Scientist: A lysine on a strand of the target, flanked by two arginines, sits in the middle of this site. The target is a NUMOD4 domain-containing protein from Bacillaceae, and the binder is an antibody Fv.

Target sequence: MMIEEQKRMIKGYEGLYEITESGRIYSLSRKRFKVRCNDEYGFHIVKLSKNGETTNHKVFDLWKKAFPNLSESSFKGAKEKIY

Starting design: VH: QVQLVQSGAEVKKPGASVKVSCKGSGYTFSLNFMHWVRQAPGQRLEWIGEIYPQYSMTKYNQKFKGRVTLTVDISASTAYMELSSLRSEDTAVYYCARGELNRGLAFDIWGQGTLVTVSS VL: DVVMTQSPLSLPVTPGEPASISCRSSQSVVDEEGYSALNWYLQKPGQSPQLLIYGASNRDSGVPDRFSGSGSGTDFTLKISRVEAEDVGVYYCMQMFSEELTFGQGTKVEIK

In silico complex, binder last:
Amino acid sequence: MMIEEQKRMIKGYEGLYEITESGRIYSLSRKRFKVRCNDEYGFHIVKLSKNGETTNHKVFDLWKKAFPNLSESSFKGAKEKIY
Amino acid sequence: QVQLVQSGAEVKKPGASVKVSCKGSGYTFSLNFMHWVRQAPGQRLEWIGEIYPQYSMTKYNQKFKGRVTLTVDISASTAYMELSSLRSEDTAVYYCARGELNRGLAFDIWGQGTLVTVSS
Amino acid sequence: DVVMTQSPLSLPVTPGEPASISCRSSQSVVDEEGYSALNWYLQKPGQSPQLLIYGASNRDSGVPDRFSGSGSGTDFTLKISRVEAEDVGVYYCMQMFSEELTFGQGTKVEIK
């Protein structure tokens, strides 16, 4: 079951995307969480679109900026690509 | 339980305005989209607009832009839809509906509907 | 805007038999991640609409598995494998791909 958690805007993507305390990415334009590889926490990289352009971001970096005071254990996604 | 409870039926004359309220409970009001949809007698469902309460960020169906205003009172967990310059063709049941946060479901919970009758 | 067209608009059925409803969009409602932004709702007589299917094929919680959705791009189908008396009402498809959300005309399912 998904638990309602706080989410904050992603800097540079205000009004477009938010990130939750656990590291899920919400699209305000699509009104849904991004789901990748059948996992709501997904791959360590996320593609975010702004003004018709798509840019890759490390989800953990976005999370650290949005929640600088949370323990890294709160982040449930992948921090790096695992070989 | 998640509920949306709307204000009661309204009877208005042409040219007046109506403001329908929708109180949400059982969920985090500020972090979920609220949508407004109407249904005239015998007609299809028609989307009016949406508001994201946290930022008061709105989008409107262009058909209603200029006549509709969506607002929220987060402390009261209540959304409002105000429609001005009413005409008889605005007679309809007006629904609020929640866009569910966690699964990206649109309109998973609906209010009971508010009948607005516009007659001279 | 994206025009949603349902067929048939009226569907008399015999309980126990299958039913199928078509929904066509005037343009693709599949987003950049491959998600089909197409939902199905049922409005039973005298009630508010209720969500049945989201993302073209995913049943909402509590929706019986006799309901199934399929399709992609511009052509979508809702199927009821064995219609029950409680399934009567008006079925709507809706797209949420564009900024202005739009519904189909509705398909009235009734017992003949």

Colleague: That lysine is K31. Target residues carry no prefix, while H: and L: mark the binder's heavy and light chains, each numbered sequentially rather than by an antibody scheme. Every structure here, and every gain, loss or lack of change, is computed rather than measured.

Scientist: What does L:E99D, in CDR-L3, do?

Colleague: The predicted effect is neutral against the starting design. Neither glutamate nor the shorter aspartate keeps a lasting contact with the target, so there seems little for the edit to alter.

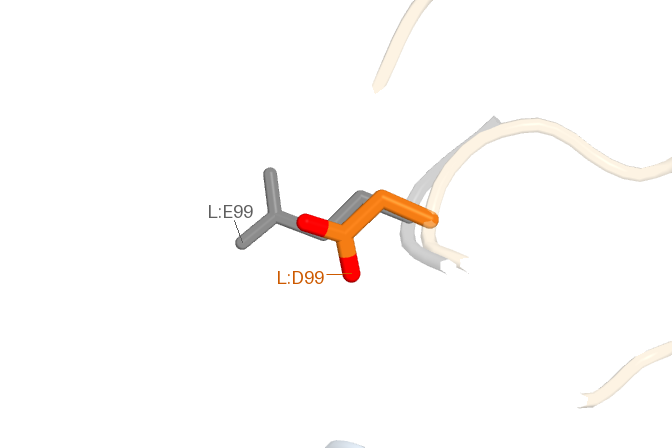
L:E99D is shown with the old side chain gray and the new one orange; target residues, blue in close-ups, are too distant to appear here. Throughout, dashed lines are the polar contacts of just the one model drawn; some don't hold up in repeat predictions, and the text doesn't count them.

Scientist: And H:M57F, in CDR-H2?

Colleague: It scores level with the start, so methionine stays. The ring lies against G15 and L28, just as methionine does. Elsewhere, H:T28 settles against E4 and H:L105 gains a backbone hydrogen bond with K31, while H:Y55 loses its packing against E18.

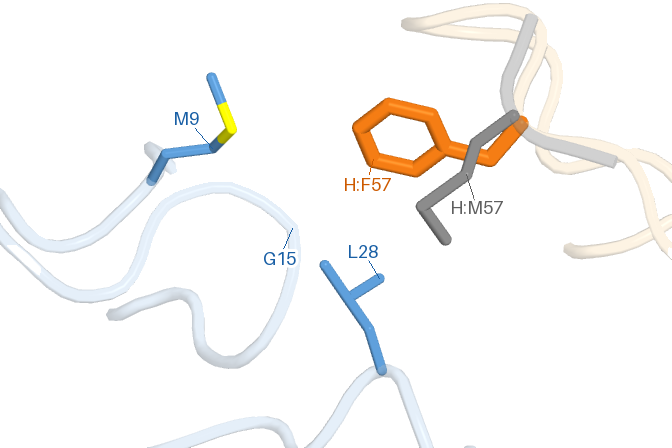
H:M57F is shown with target residues M9, G15 and L28.

Scientist: What happens with L:Y35Q, in CDR-L1?

Colleague: It is predicted to weaken binding greatly, and is dropped. Tyrosine rests against R32, but with glutamine the binder cannot be placed reliably on the target, so there are no new contacts to read. Perhaps a flexible, polar amide offers too little nonpolar surface to support the arginine.

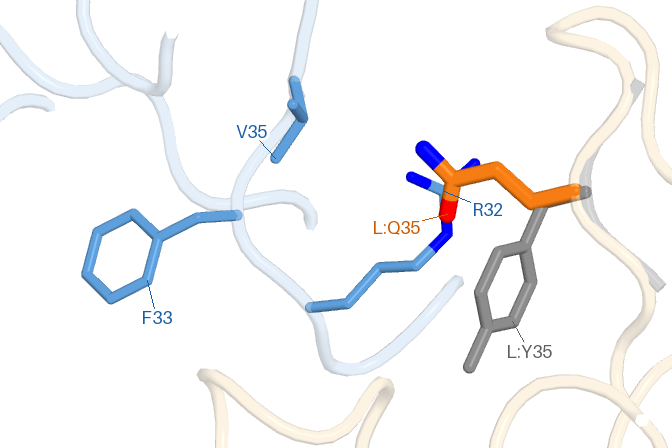
L:Y35Q is overlaid on the earlier design's pose, beside target residues R32, F33 and V35.

Scientist: How does H:E100S, in CDR-H3, fare?

Colleague: It scores above the start and becomes the best design so far. The glutamate has no stable partner, and serine only grazes K31. H:Y55 shifts its packing from E18 to G15 and L:E33 reaches V35, while H:N102 loses its hydrogen bond to R24 and L:D31 its packing against R30. These trades don't clearly explain the gain, though removing an unpaired charge near the interface may lower the cost of shedding water.

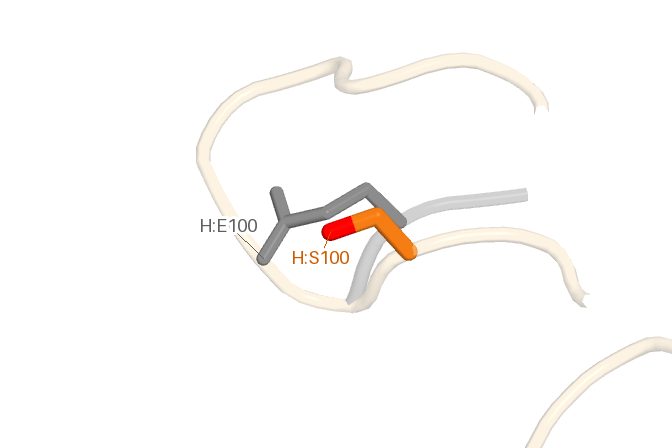
H:E100S is shown with no target residue near enough to draw.

Scientist: With that serine in place, what about L:E33K, in CDR-L1?

Colleague: The modelled interface deteriorates sharply, so glutamate stays. It forms salt bridges with R32 and K34 and a hydrogen bond to the backbone of V35, whereas lysine merely brushes V35 and N38. The losses spread: H:F33 lets go of L28, H:H35 leaves K31, and L:F97 loses its hydrogen bond to R30. A positive charge facing this basic stretch is probably repelled.

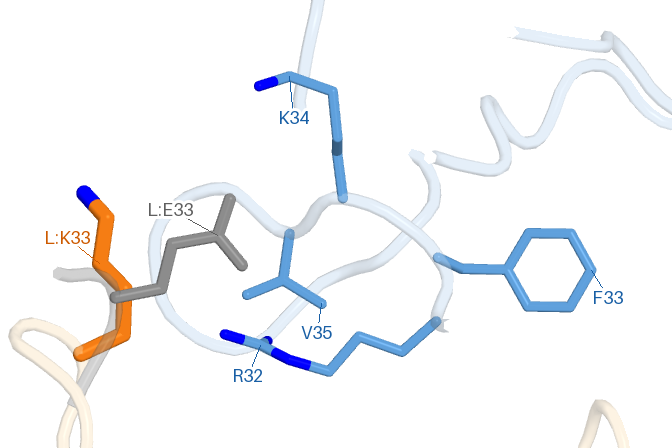
L:E33K is shown with target residues R32, F33, K34 and V35.

Scientist: What comes of H:L105G, in CDR-H3?

Colleague: The predicted effect is positive, and the edit joins H:E100S in the best design so far. Leucine makes no persistent contact, and glycine lies just within reach of K31 and R32. H:Y55 regains its packing against E18 and H:N102 its hydrogen bond to R24, although L:E33 gives up its R32 salt bridge and V35 packing. Less bulk or a freer backbone may let the loop sit better.

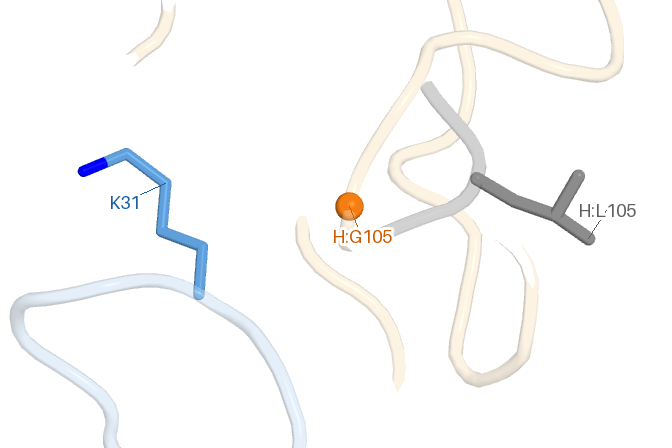
H:L105G is shown with target residue K31.

Scientist: How about L:D31P, in CDR-L1?

Colleague: Predicted binding is about the same, and the edit is not kept. Proline has no regular contact to replace the aspartate's salt bridge with R32. L:F97 also stops packing against R30, while L:E33 returns to V35. That bridge appears dispensable, perhaps because water competes well for both charges.

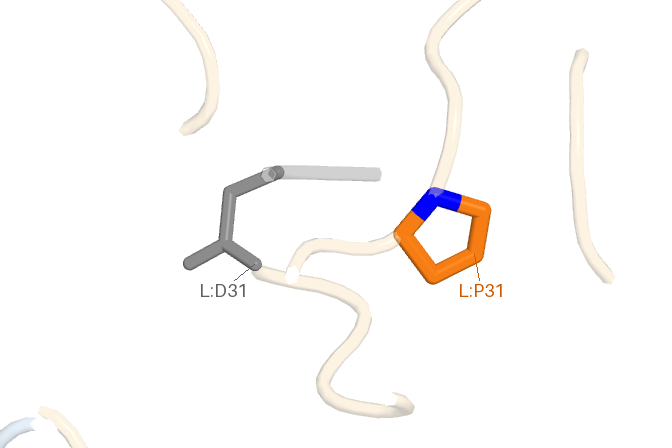
L:D31P is shown with the old binder overlaid on the new pose and no target residue in drawing range.

Scientist: And H:Y55N, in CDR-H2?

Colleague: This variant scores alongside the best design so far, which stands. Tyrosine covers M9, G15, E18 and L28 and hydrogen-bonds to E18, while asparagine only skims G15 and L28. H:M57 loses G15, and L:E33 gains packing against V35. The contacts don't explain why so much can go at no clear cost.

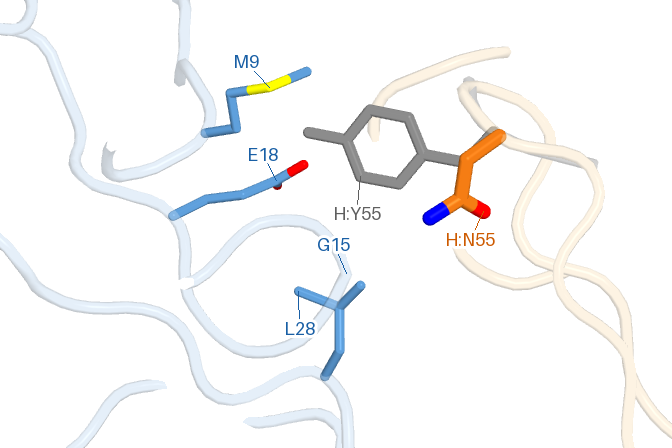
H:Y55N is shown with target residues M9, G15, E18 and L28.

Scientist: What about H:N32Y in CDR-H1 together with H:L101M in CDR-H3?

Colleague: The modelled interface improves, and both edits are carried forward. Where asparagine hardly reaches E4, tyrosine lies against it and forms a hydrogen bond. Methionine exchanges the leucine's contacts with K7 and Y26 for E4 and the target's F33. H:L31 also moves its packing from K7 to E4, and H:N102 gains a hydrogen bond to the backbone of I3. A closer fit around the target's N-terminal loop is a plausible reason, but neither edit can be credited alone.

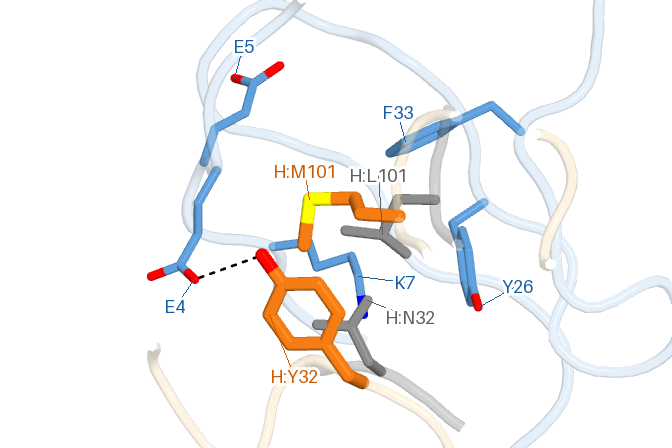
H:N32Y and H:L101M are shown with target residues E4, E5, K7, Y26 and F33.

Scientist: On that background, what does H:Y55G do in CDR-H2?

Colleague: It is expected neither to help nor to hurt, so tyrosine remains. Glycine keeps none of the ring's contacts with M9, G15, E18 and L28, and H:M57 comes off L28. In return, H:M101 packs against K7 and L:E33 against V35. Together with the asparagine variant, this suggests that a side chain can look well engaged yet add little overall.

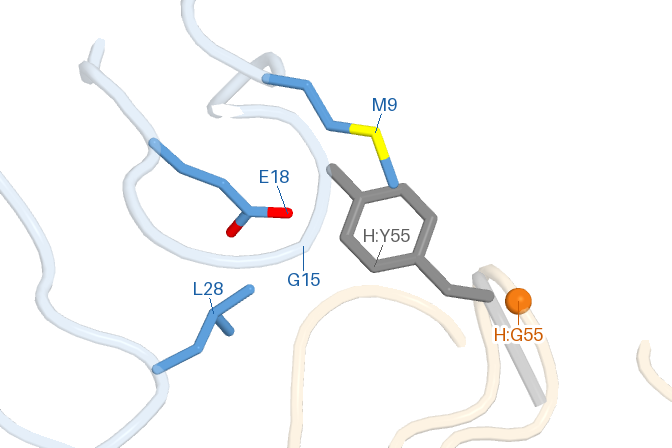
H:Y55G is shown with target residues M9, G15, E18 and L28.

Scientist: How does H:F33W, in CDR-H1, compare?

Colleague: The modelled interface holds steady, and the edit is left out. Phenylalanine touches Y26, L28 and K31. Tryptophan loses Y26 but keeps the others and adds a hydrogen bond to the backbone of L28. H:G105 also gains a backbone hydrogen bond with K31, and the like-charged H:K59 no longer sits close to that lysine. Either aromatic ring seems to suit this surface.

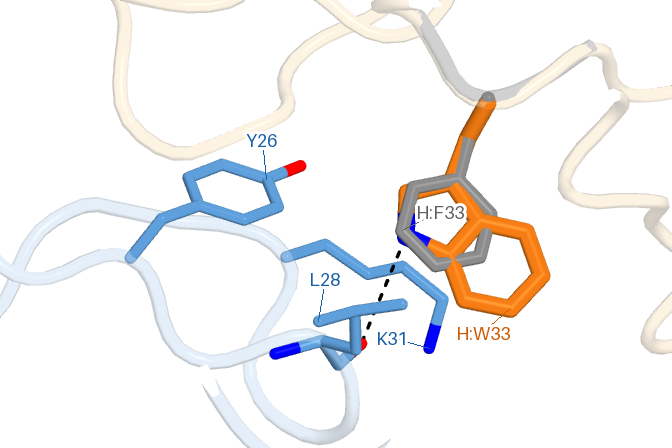
H:F33W is shown with target residues Y26, L28 and K31.

Scientist: And H:Y27F, in the same loop?

Colleague: No real change is predicted, so tyrosine stays. Both rings make only glancing contact with E4, which suggests the hydroxyl has little to do at the interface.

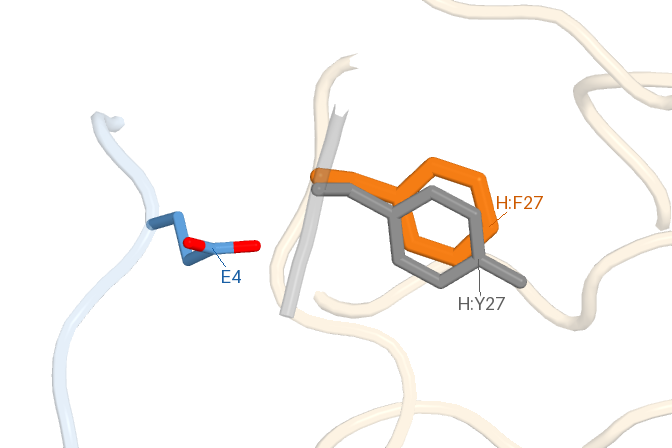
H:Y27F is shown with target residue E4.

Scientist: What happens with L:Y35V, in CDR-L1?

Colleague: It scores about even with the best design so far and is not adopted. Valine rests against R32 as tyrosine does. L:D31 regains R30, L:E33 recovers its R32 salt bridge and H:G105 bonds to the backbone of K31, while H:M101 leaves E4. Set beside the glutamine variant, this points to a need for nonpolar packing, with or without a ring.

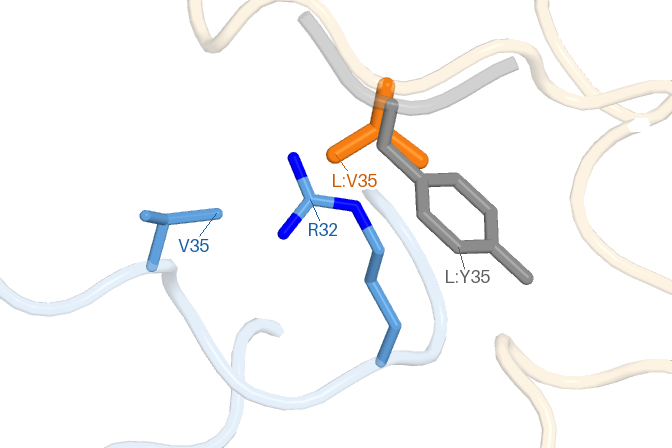
L:Y35V is shown with target residues R32 and V35.

Scientist: What about H:N102E in CDR-H3 combined with L:V29L in CDR-L1?

Colleague: Their joint predicted effect is neutral, and neither is kept. Asparagine hydrogen-bonds to R24 and to the backbone of M2 and I3. Glutamate instead forms a salt bridge with R24, keeps the packing against M2 and reaches the target's F33. Neither L:V29 nor L:L29 holds a target contact. Elsewhere, H:M101 moves from E4 to K7, L:E33 packs against V35, H:L31 loses Q6 and L:M96 loses K31. The new bridge may offset the lost bonds, though the pair doesn't isolate that trade.

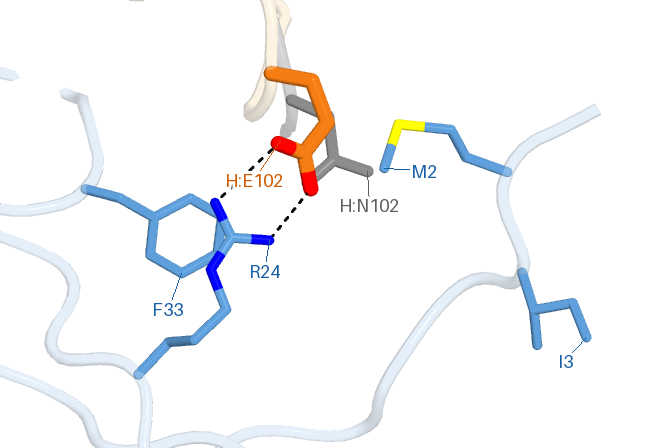
H:N102E is shown with target residues M2, I3, R24 and F33.

Scientist: How does H:E50D, in CDR-H2, fare?

Colleague: Predicted binding is essentially unchanged, so glutamate stays. The shorter acid still lies against K31 and keeps the salt bridge, which may be why it is tolerated. H:H35 and H:K59 are no longer close to K31, and H:Y55 loses G15, while L:E33 packs against V35 and L:M96 gains a backbone hydrogen bond to R32.

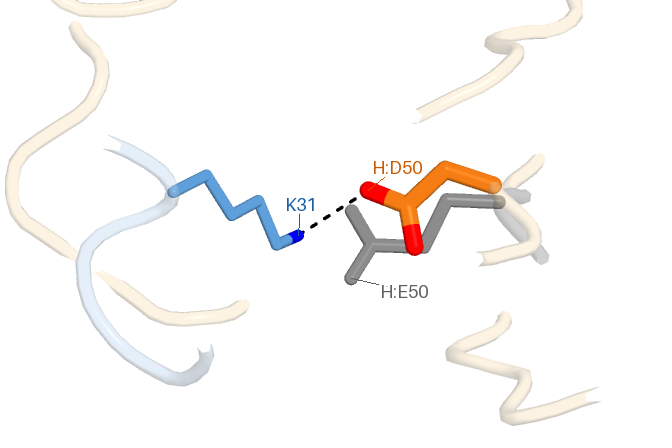
H:E50D is shown with target residue K31.

Scientist: Which design is best overall?

Colleague: The one carrying H:E100S, H:L105G, H:N32Y and H:L101M. It scores far above the start, and its interface is predicted with confidence.

Final design: VH: QVQLVQSGAEVKKPGASVKVSCKGSGYTFSLYFMHWVRQAPGQRLEWIGEIYPQYSMTKYNQKFKGRVTLTVDISASTAYMELSSLRSEDTAVYYCARGSMNRGGAFDIWGQGTLVTVSS VL: DVVMTQSPLSLPVTPGEPASISCRSSQSVVDEEGYSALNWYLQKPGQSPQLLIYGASNRDSGVPDRFSGSGSGTDFTLKISRVEAEDVGVYYCMQMFSEELTFGQGTKVEIK

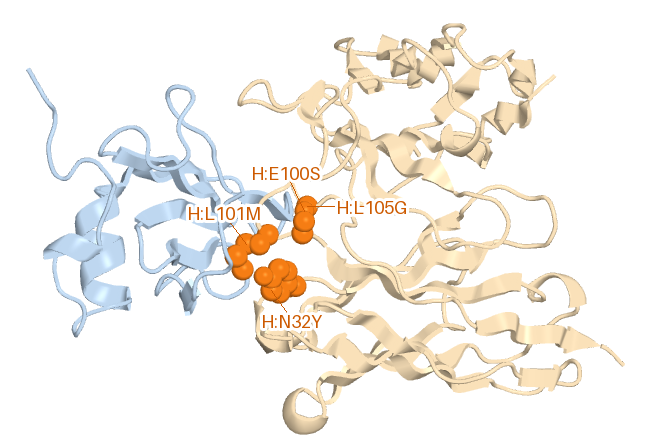
The whole final complex is shown with the target pale blue, the binder pale orange and the side chains that differ from the start as orange spheres.

Scientist: So what does this target want from a binder?

Colleague: The predictions favor acids and nonpolar surfaces around the basic stretch from R30 to K34. K31 is met by an acid at H:50, long or short, and an aromatic ring at H:33, either phenylalanine or tryptophan. Glutamate suits L:33, facing K34, and tyrosine or valine suits L:35, against R32. L:E32 pairs with R30, and H:Y52 hydrogen-bonds to K7 and E18, though no variant tests either.

Around E4, the predictions favor H:Y32 and H:M101 as a pair, and in CDR-H3 they favor small, uncharged residues at H:100 and H:105. H:55 and L:31 are more forgiving than their contacts suggest. The choices to avoid are a positive charge at L:33 and a polar side chain like glutamine at L:35, both of which are predicted to weaken binding greatly.